The target is an iron-sulfur cluster biosynthesis protein from Actinospicaceae.

Target sequence: MLALTDTAVGVIHDLTTQPGLPDGTGLRIAPQAGDNGVGPAFALSLSQAPQAADEVIETADTRVYLEPGVAQQLDDKVLDAHIDEQGEIAFLISQQQPPHTPWQGE

Starting nanobody (VHH), numbered sequentially along its chain: QVQLVESGGGLVQPGGSLRLSCAASGFTLSDYLMIWVRQAPGKGPEWIAYIMRSGSTKRDDSTKGRFTISRDNAKNTLYLQMTSLKPEDTALYYCARPEPYTFRVDYRGPGTQVTVSS

Here is the predicted structure of the unmutated complex.
Amino acid sequence: MLALTDTAVGVIHDLTTQPGLPDGTGLRIAPQAGDNGVGPAFALSLSQAPQAADEVIETADTRVYLEPGVAQQLDDKVLDAHIDEQGEIAFLISQQQPPHTPWQGE
Amino acid sequence: QVQLVESGGGLVQPGGSLRLSCAASGFTLSDYLMIWVRQAPGKGPEWIAYIMRSGSTKRDDSTKGRFTISRDNAKNTLYLQMTSLKPEDTALYYCARPEPYTFRVDYRGPGTQVTVSS
Repeated sequence: MLALTDTAVGVIHDLTTQPGLPDGTGLRIAPQAGDNGVGPAFALSLSQAPQAADEVIETADTRVYLEPGVAQQLDDKVLDAHIDEQGEIAFLISQQQPPHTPWQGE
Repeated sequence: QVQLVESGGGLVQPGGSLRLSCAASGFTLSDYLMIWVRQAPGKGPEWIAYIMRSGSTKRDDSTKGRFTISRDNAKNTLYLQMTSLKPEDTALYYCARPEPYTFRVDYRGPGTQVTVSS
């Protein structure tokens, strides 16, 4: 299951609970067609509700909606957030990597 | 309508401190994620710190904990406390409010100049 950093949780919460947004607004992650279709870039947007078959990650009062194919791709990943060099909010997806905690018999 | 006005910059010697202010009007500052950004001559913009609606803060590791973001909700004002200033901190500093649906920084002030020189 996709993990969220504390920073990502806080940023997503603030973006999804701004005045005027409907209750149930969350961050939705879906495939974005690449310029050659080889590896999907992910499209991130605010969504008022999960779509049918979306996986829902709910942490406290923060919701992330994962398109089903995306959910499988992100099962071993971490979502983080930061402000990029341009001063814009950016999300990063990286490997969940506890360096010395292998699961038994995987 | 939405306006951000920075102040508190100036010339300071290395090792000095400054407190920058960002007065907000047209919106309630505590309802939004707010950011301090700087831009040195000939370089791209660089984020410094942000404060979430909850009051939780995050700052860029490049400042090594020398800068602290805060806000005063009663005055609708955002602050950046800078200490141990170095010549490489010389830049135009501005505050910004990111736009939620586009993830872009749509509202920013004109900035206040900080110059660190002996």

Every structure and outcome described here is a computed prediction rather than an experimental measurement.

## Step 1: Pro98

In the proline 98 to methionine variant, predicted recognition of the target is poorer than in the starting design. Neither version of this CDR3 loop gives a reliably placed complex, so contacts cannot explain the difference. The starting design remains the current lead.

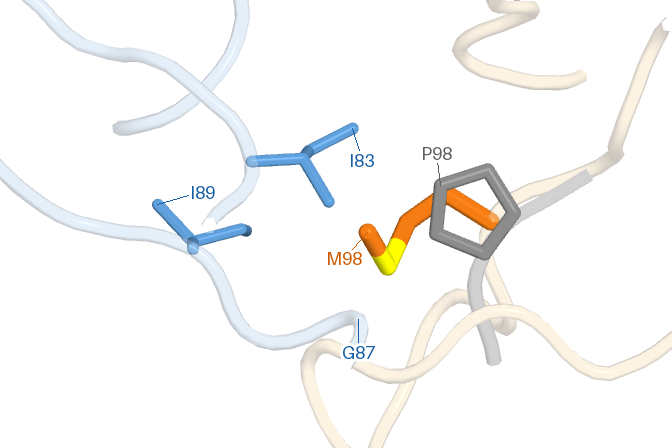
Proline 98 (gray) to methionine (orange), with the old binder laid onto the new pose near target Ile83, Gly87 and Ile89 (blue). The close-ups each come from a single predicted structure, whose polar contacts are dashed; a bond that most other predictions lack is treated as absent in the text.

## Step 2: Phe103

Mutating phenylalanine 103 to tryptophan, also in CDR3, yields a binder expected to grip less firmly than the current lead. The ring system is larger, but the binding mode stays uncertain and the cause is unknown.

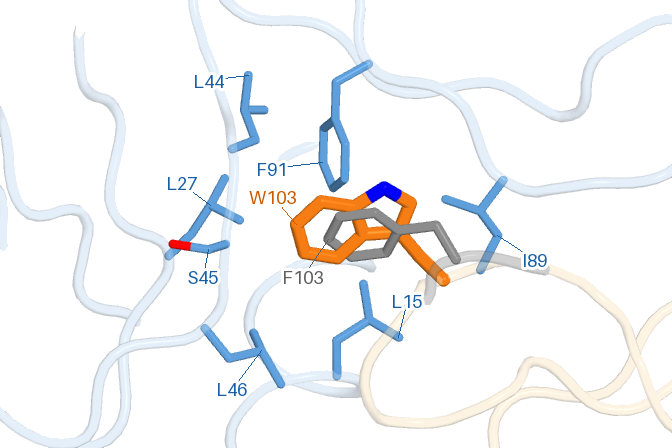
Phenylalanine 103 to tryptophan, near target Leu15, Leu44 and Phe91.

## Step 3: Arg53

Following mutation of arginine 53 to threonine in CDR2, the target is predicted to be bound far better. A well-defined complex emerges, in which Thr53 rests against target Asp14 and hydrogen-bonds to it through both backbone and side chain.

Arginine might seem the natural partner for aspartate, but a short hydroxyl-bearing residue probably lets the loop approach this helix more closely. The variant becomes the current lead.

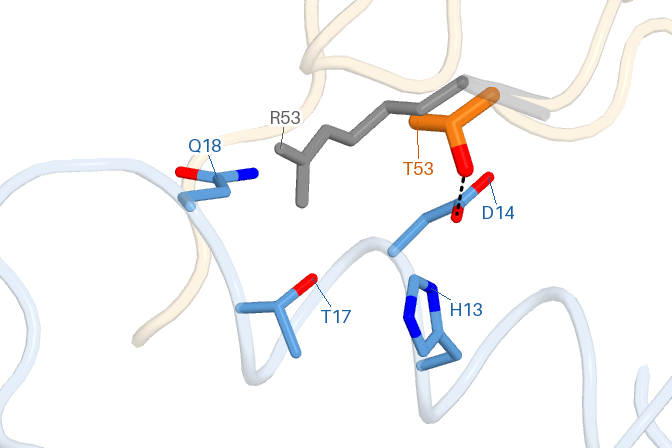
Arginine 53 to threonine, near target His13, Asp14 and Gln18.

## Step 4: Phe103

In the phenylalanine 103 to tyrosine variant, modelled recognition is far poorer. The current lead's Phe103 sits among target Leu15, Leu27, Leu44, Leu46, Ile89 and Phe91, with a main-chain hydrogen bond to Ile89. Tyrosine leaves no dependable binding mode, plausibly because its hydroxyl is costly to bury in so nonpolar a pocket.

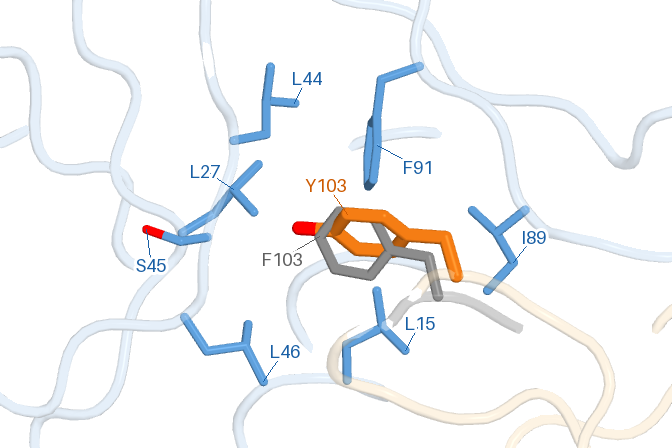
Phenylalanine 103 to tyrosine, near target Leu27, Leu44 and Phe91.

## Step 5: Met52

Changing methionine 52 to arginine in CDR2 gives a far weaker predicted grip. Met52 lies against Thr7 and Gly10 of the target helix, whereas the variant cannot be placed reliably. The shallow surface over a glycine may suit a neutral side chain better than a bulky, charged one.

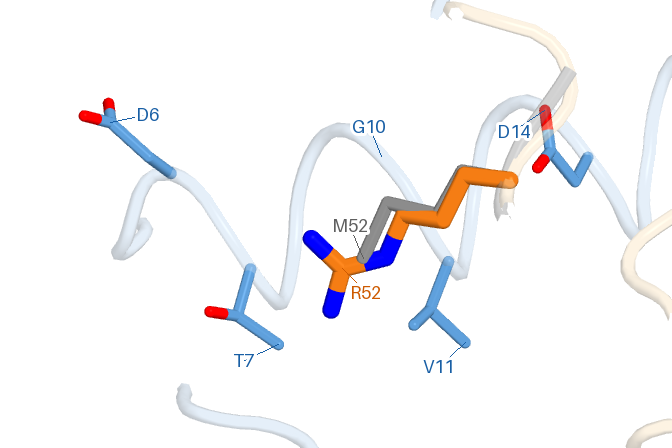
Methionine 52 to arginine, overlaid on the earlier pose near target Thr7 and Gly10.

## Step 6: Leu33

After mutation of leucine 33 to isoleucine in CDR1, binding is expected to be far worse than with the current lead. Leu33 touches target Val11 and Asp14; with its isomer, the complex becomes uncertain. Size is conserved, so branching nearer the backbone is the likely difficulty.

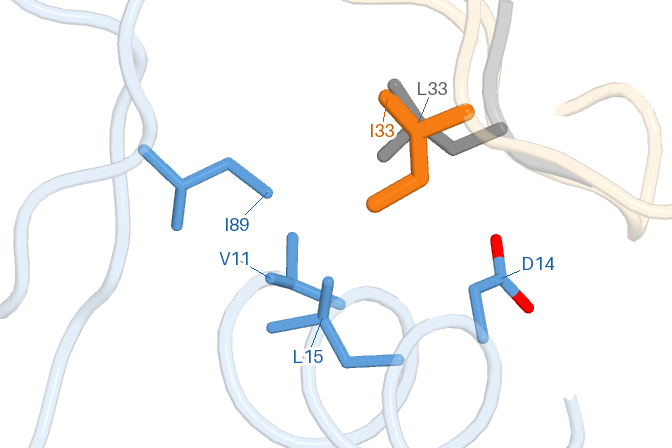
Leucine 33 to isoleucine, near target Val11 and Asp14.

## Step 7: Tyr101

In the tyrosine 101 to arginine variant, computed recognition is poorer. This CDR3 ring leans on target Leu21 and Leu46, while arginine finds no lasting partner. Binder Pro100 picks up a contact with Leu46, apparently too little to replace an aromatic face against the leucines.

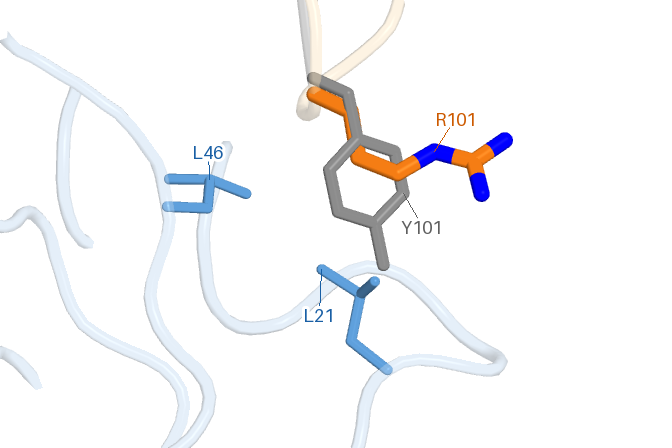
Tyrosine 101 to arginine, near target Leu21 and Leu46.

## Step 8: Asp31

Mutating aspartate 31 to proline yields a binder predicted to hold the target far less firmly. Asp31 in CDR1 meets target Pro19, and the variant has no settled orientation. Proline restricts the backbone and removes its amide hydrogen, which may distort the loop.

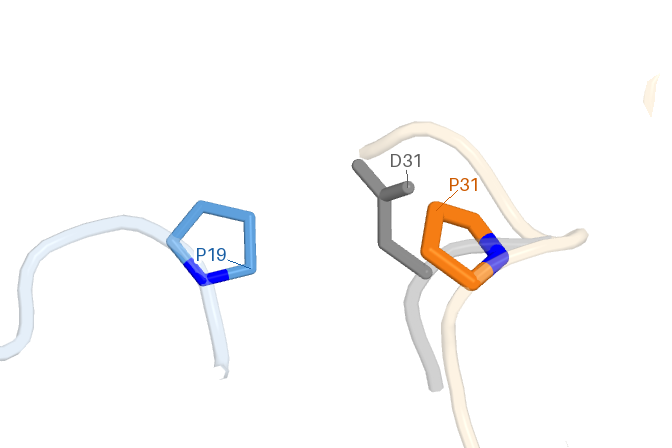
Aspartate 31 to proline, overlaid on the earlier pose near target Pro19.

## Step 9: Phe103

Following mutation of phenylalanine 103 to lysine, predicted binding is far worse. The ring's fit among the target's leucines, Ile89 and Phe91 gives way to an ill-defined complex. A pocket with no countercharge probably cannot repay the cost of stripping water from lysine.

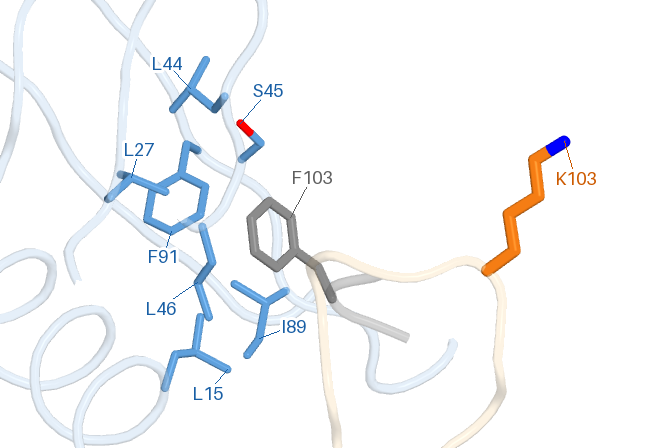
Phenylalanine 103 to lysine, overlaid on the earlier pose near target Leu15, Ile89 and Phe91.

## Step 10: Pro98

The proline 98 to alanine variant is expected to recognize the target far more poorly. In the current lead, Pro98 touches target Ile89, and its backbone hydrogen-bonds to target Gln18. Alanine could offer the same carbonyl, yet its complex is unreliable, suggesting that the ring's packing or rigidity matters.

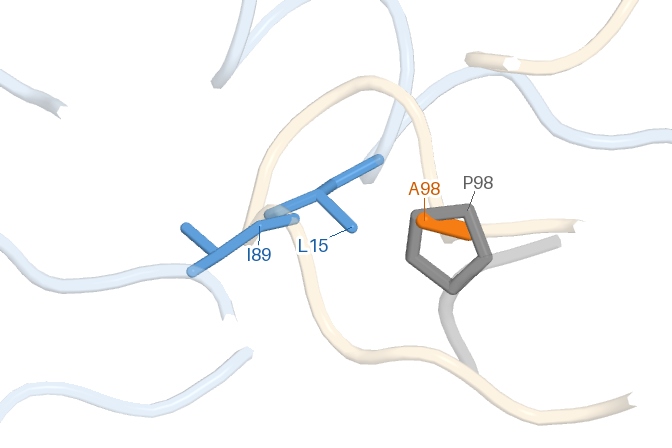
Proline 98 to alanine, overlaid on the earlier pose near target Leu15 and Ile89.

## Step 11: Phe103

Changing phenylalanine 103 to leucine greatly loosens the modelled grip. Leucine keeps the main-chain bond to target Ile89 but packs only against Phe91, losing the target's leucines. Binder Pro98 also loses its bond to target Gln18, and binder Tyr101 its contact with target Leu46. Hydrophobicity alone seems insufficient unless the side chain fills the pocket.

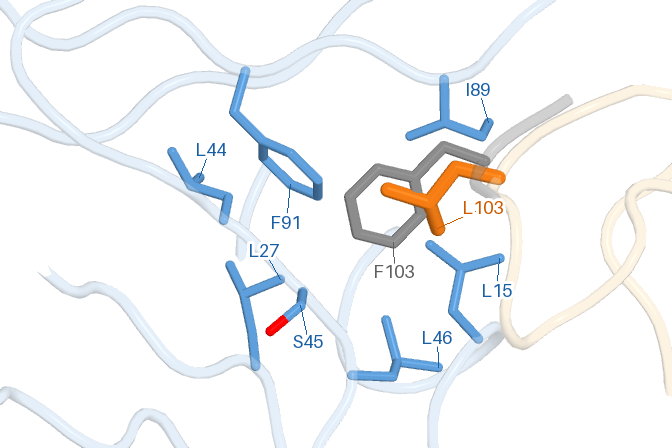
Phenylalanine 103 to leucine, near target Leu46, Ile89 and Phe91.

## Step 12: Thr53

After mutation of threonine 53 to tyrosine, the target is predicted to be bound far worse. No credible arrangement replaces threonine's hydrogen bonds to target Asp14. Tyrosine also has a hydroxyl but, like arginine, is probably too long for this close approach.

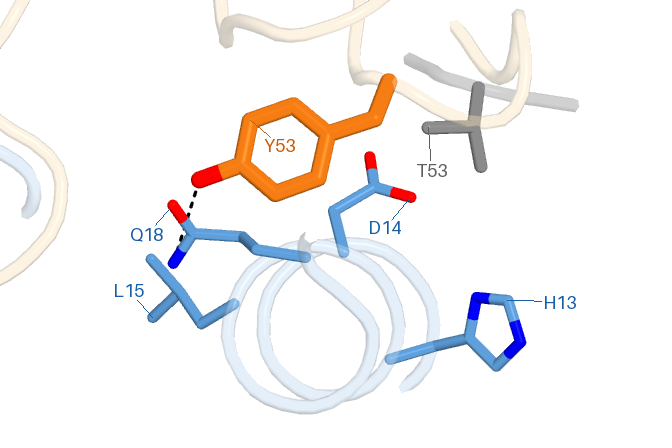
Threonine 53 to tyrosine, near target His13 and Asp14.

## Step 13: Phe103

In the phenylalanine 103 to asparagine variant, predicted recognition is far poorer. Without the ring in the target's leucine-lined pocket, the binder's position becomes doubtful. A small polar amide likely combines incomplete filling with unsatisfied hydrogen-bonding groups.

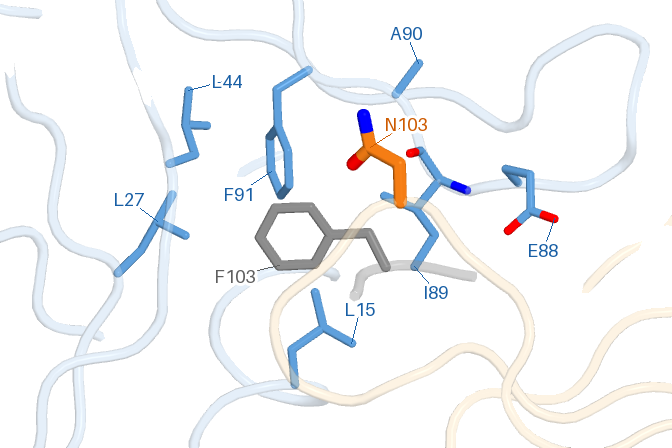
Phenylalanine 103 to asparagine, near target Leu15, Ile89 and Phe91.

## Step 14: Pro100

Mutating proline 100 to leucine in CDR3 yields a far weaker computed grip. Pro100 rests on target Gln18 and Leu21, while the variant lacks a trustworthy placement. Extra nonpolar surface apparently cannot replace proline's compact shape or its constraint on the loop.

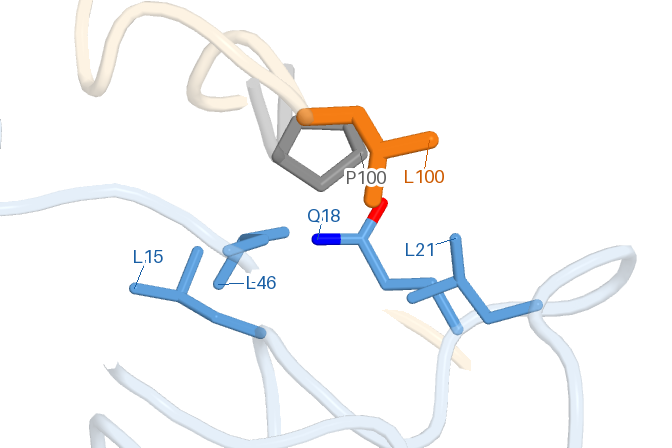
Proline 100 to leucine, near target Gln18 and Leu21.

## Step 15: Val105

Following mutation of valine 105 to phenylalanine in CDR3, binding is predicted to be far better than with the current lead. Valine only grazes target Gly87 and Glu88, whereas the ring reaches Ile83 and Ile89 on the target's strands.

The interface also adjusts elsewhere. Binder Pro98 trades its bond to target Gln18 for packing against Leu15, and binder Tyr101 now touches and hydrogen-bonds to target Gln48. In the binder's framework, Pro45 leaves target Gln86, and Trp47 loses its bond to the backbone of target Ile83. Better burial of nonpolar surface plausibly outweighs these losses. This variant, retaining Thr53, becomes the current lead.

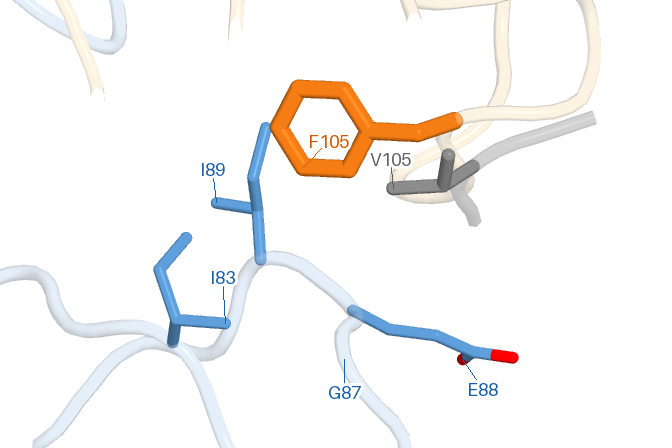
Valine 105 to phenylalanine, near target Ile83 and Ile89.

## Step 16: Pro100

In the proline 100 to glutamate variant, modelled recognition is far poorer. Pro100 now only brushes target Gln18 and Leu21, yet replacing it leaves the complex unresolved. That nonpolar and charged replacements both fare badly points to a role in shaping the loop.

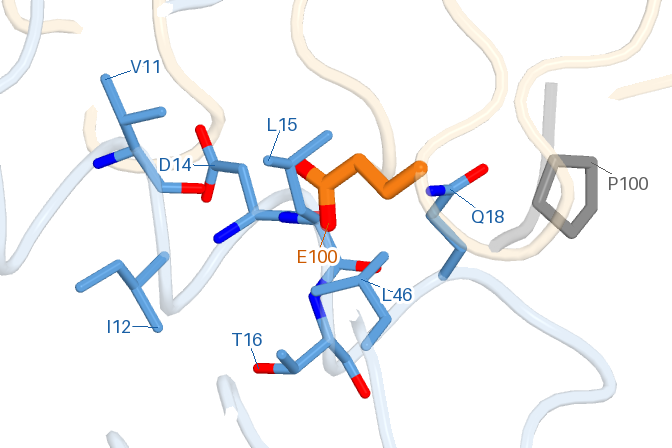
Proline 100 to glutamate, overlaid on the earlier pose near target Leu15 and Gln18.

## Step 17: Pro98

Changing proline 98 to alanine, now alongside Phe105, yields a binder expected to grip far less firmly. Proline's contact with target Leu15 gives way to an uncertain binding mode. The penalty recurs although proline's partners have changed, which supports a conformational role.

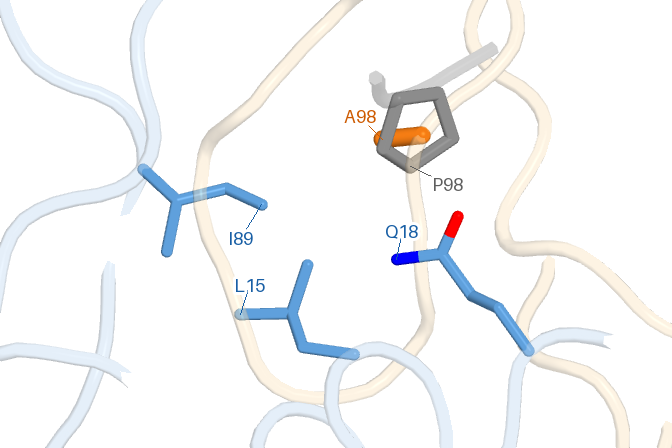
Proline 98 to alanine, overlaid on the earlier pose near target Leu15, Gln18 and Ile89.

## Step 18: Phe105

After mutation of phenylalanine 105 to tryptophan, the target is predicted to be bound better. Tryptophan gives up contact with target Ile83, keeps Ile89 and adds a hydrogen bond to the backbone of Gly87, presumably through its indole NH. Binder Tyr50 also gains contact with target Val11. An aromatic ring with a donor appears to suit this site, and the variant becomes the current lead.

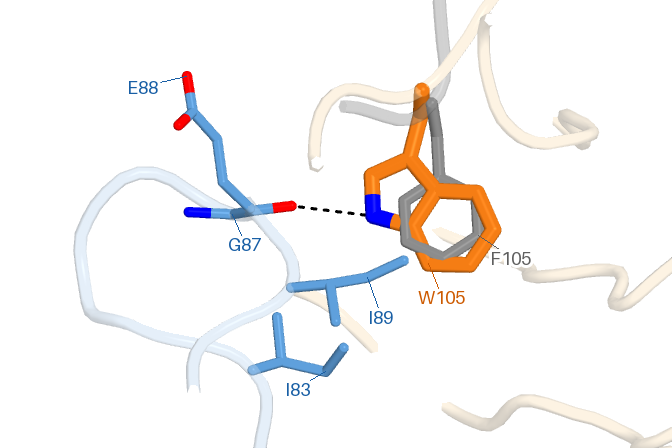
Phenylalanine 105 to tryptophan, near target Ile83, Gly87 and Ile89.

## Step 19: Pro98

In the proline 98 to glutamine variant, predicted recognition is far poorer. Pro98 lies against target Leu15, and no convincing complex forms without it. Like methionine and alanine, glutamine lacks the ring that probably braces CDR3.

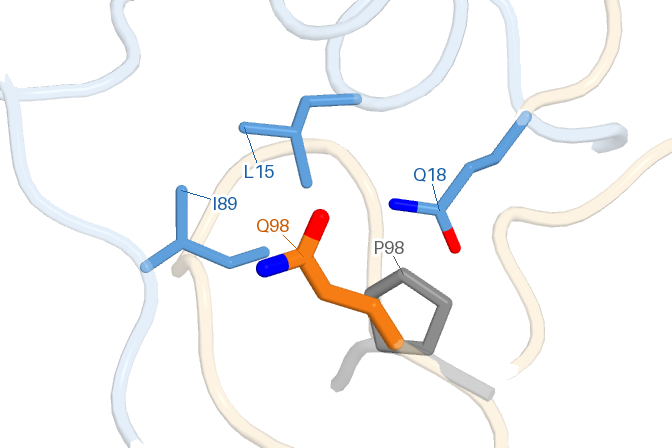
Proline 98 to glutamine, overlaid on the earlier pose near target Leu15 and Gln18.

## The resulting design

The best design in the series combines arginine 53 to threonine with valine 105 to tryptophan. Its predicted binding is far better than that of the starting design, and its interface is modelled with confidence.

Final sequence: QVQLVESGGGLVQPGGSLRLSCAASGFTLSDYLMIWVRQAPGKGPEWIAYIMTSGSTKRDDSTKGRFTISRDNAKNTLYLQMTSLKPEDTALYYCARPEPYTFRWDYRGPGTQVTVSS

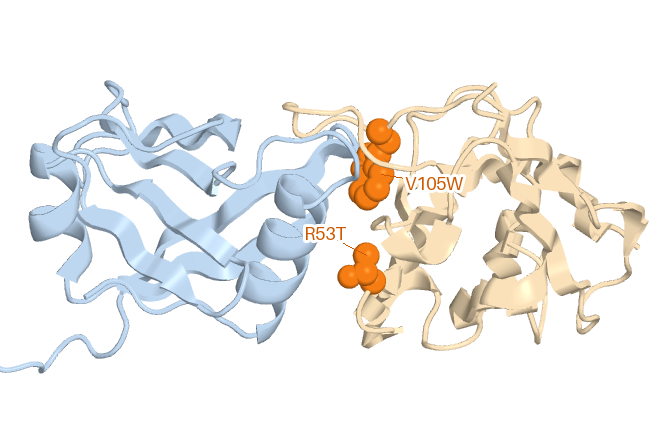
The final complex, with the target pale blue, the binder pale orange and the side chains that differ from the start as orange spheres.

## What this target wants from a binder

The predictions favor an aromatic CDR3 set against the target's hydrophobic surface. Binder Phe103 fills the pocket between target Leu15 and the strands bearing Leu27, Leu44, Leu46, Ile89 and Phe91, and it outranks every replacement tried. Binder position 105 favors a large ring against target Ile89, preferably tryptophan, which also bonds to the backbone of Gly87. At binder position 101, tyrosine is preferred to arginine and meets target Leu21 and Gln48.

Along the target helix, the predictions favor a short hydrogen-bonding residue, threonine, at binder position 53 opposite target Asp14, supported by the binder's nonpolar Leu33 and Met52.

They disfavor replacing the binder's Pro98 or Pro100, introducing proline at 31, placing long side chains at 53, and putting positive charge at 52, 101 or 103. Even conservative mutations, such as leucine 33 to isoleucine or phenylalanine 103 to tyrosine, carry large predicted costs, so a side chain's exact shape and polarity appear to matter as much as its chemical class.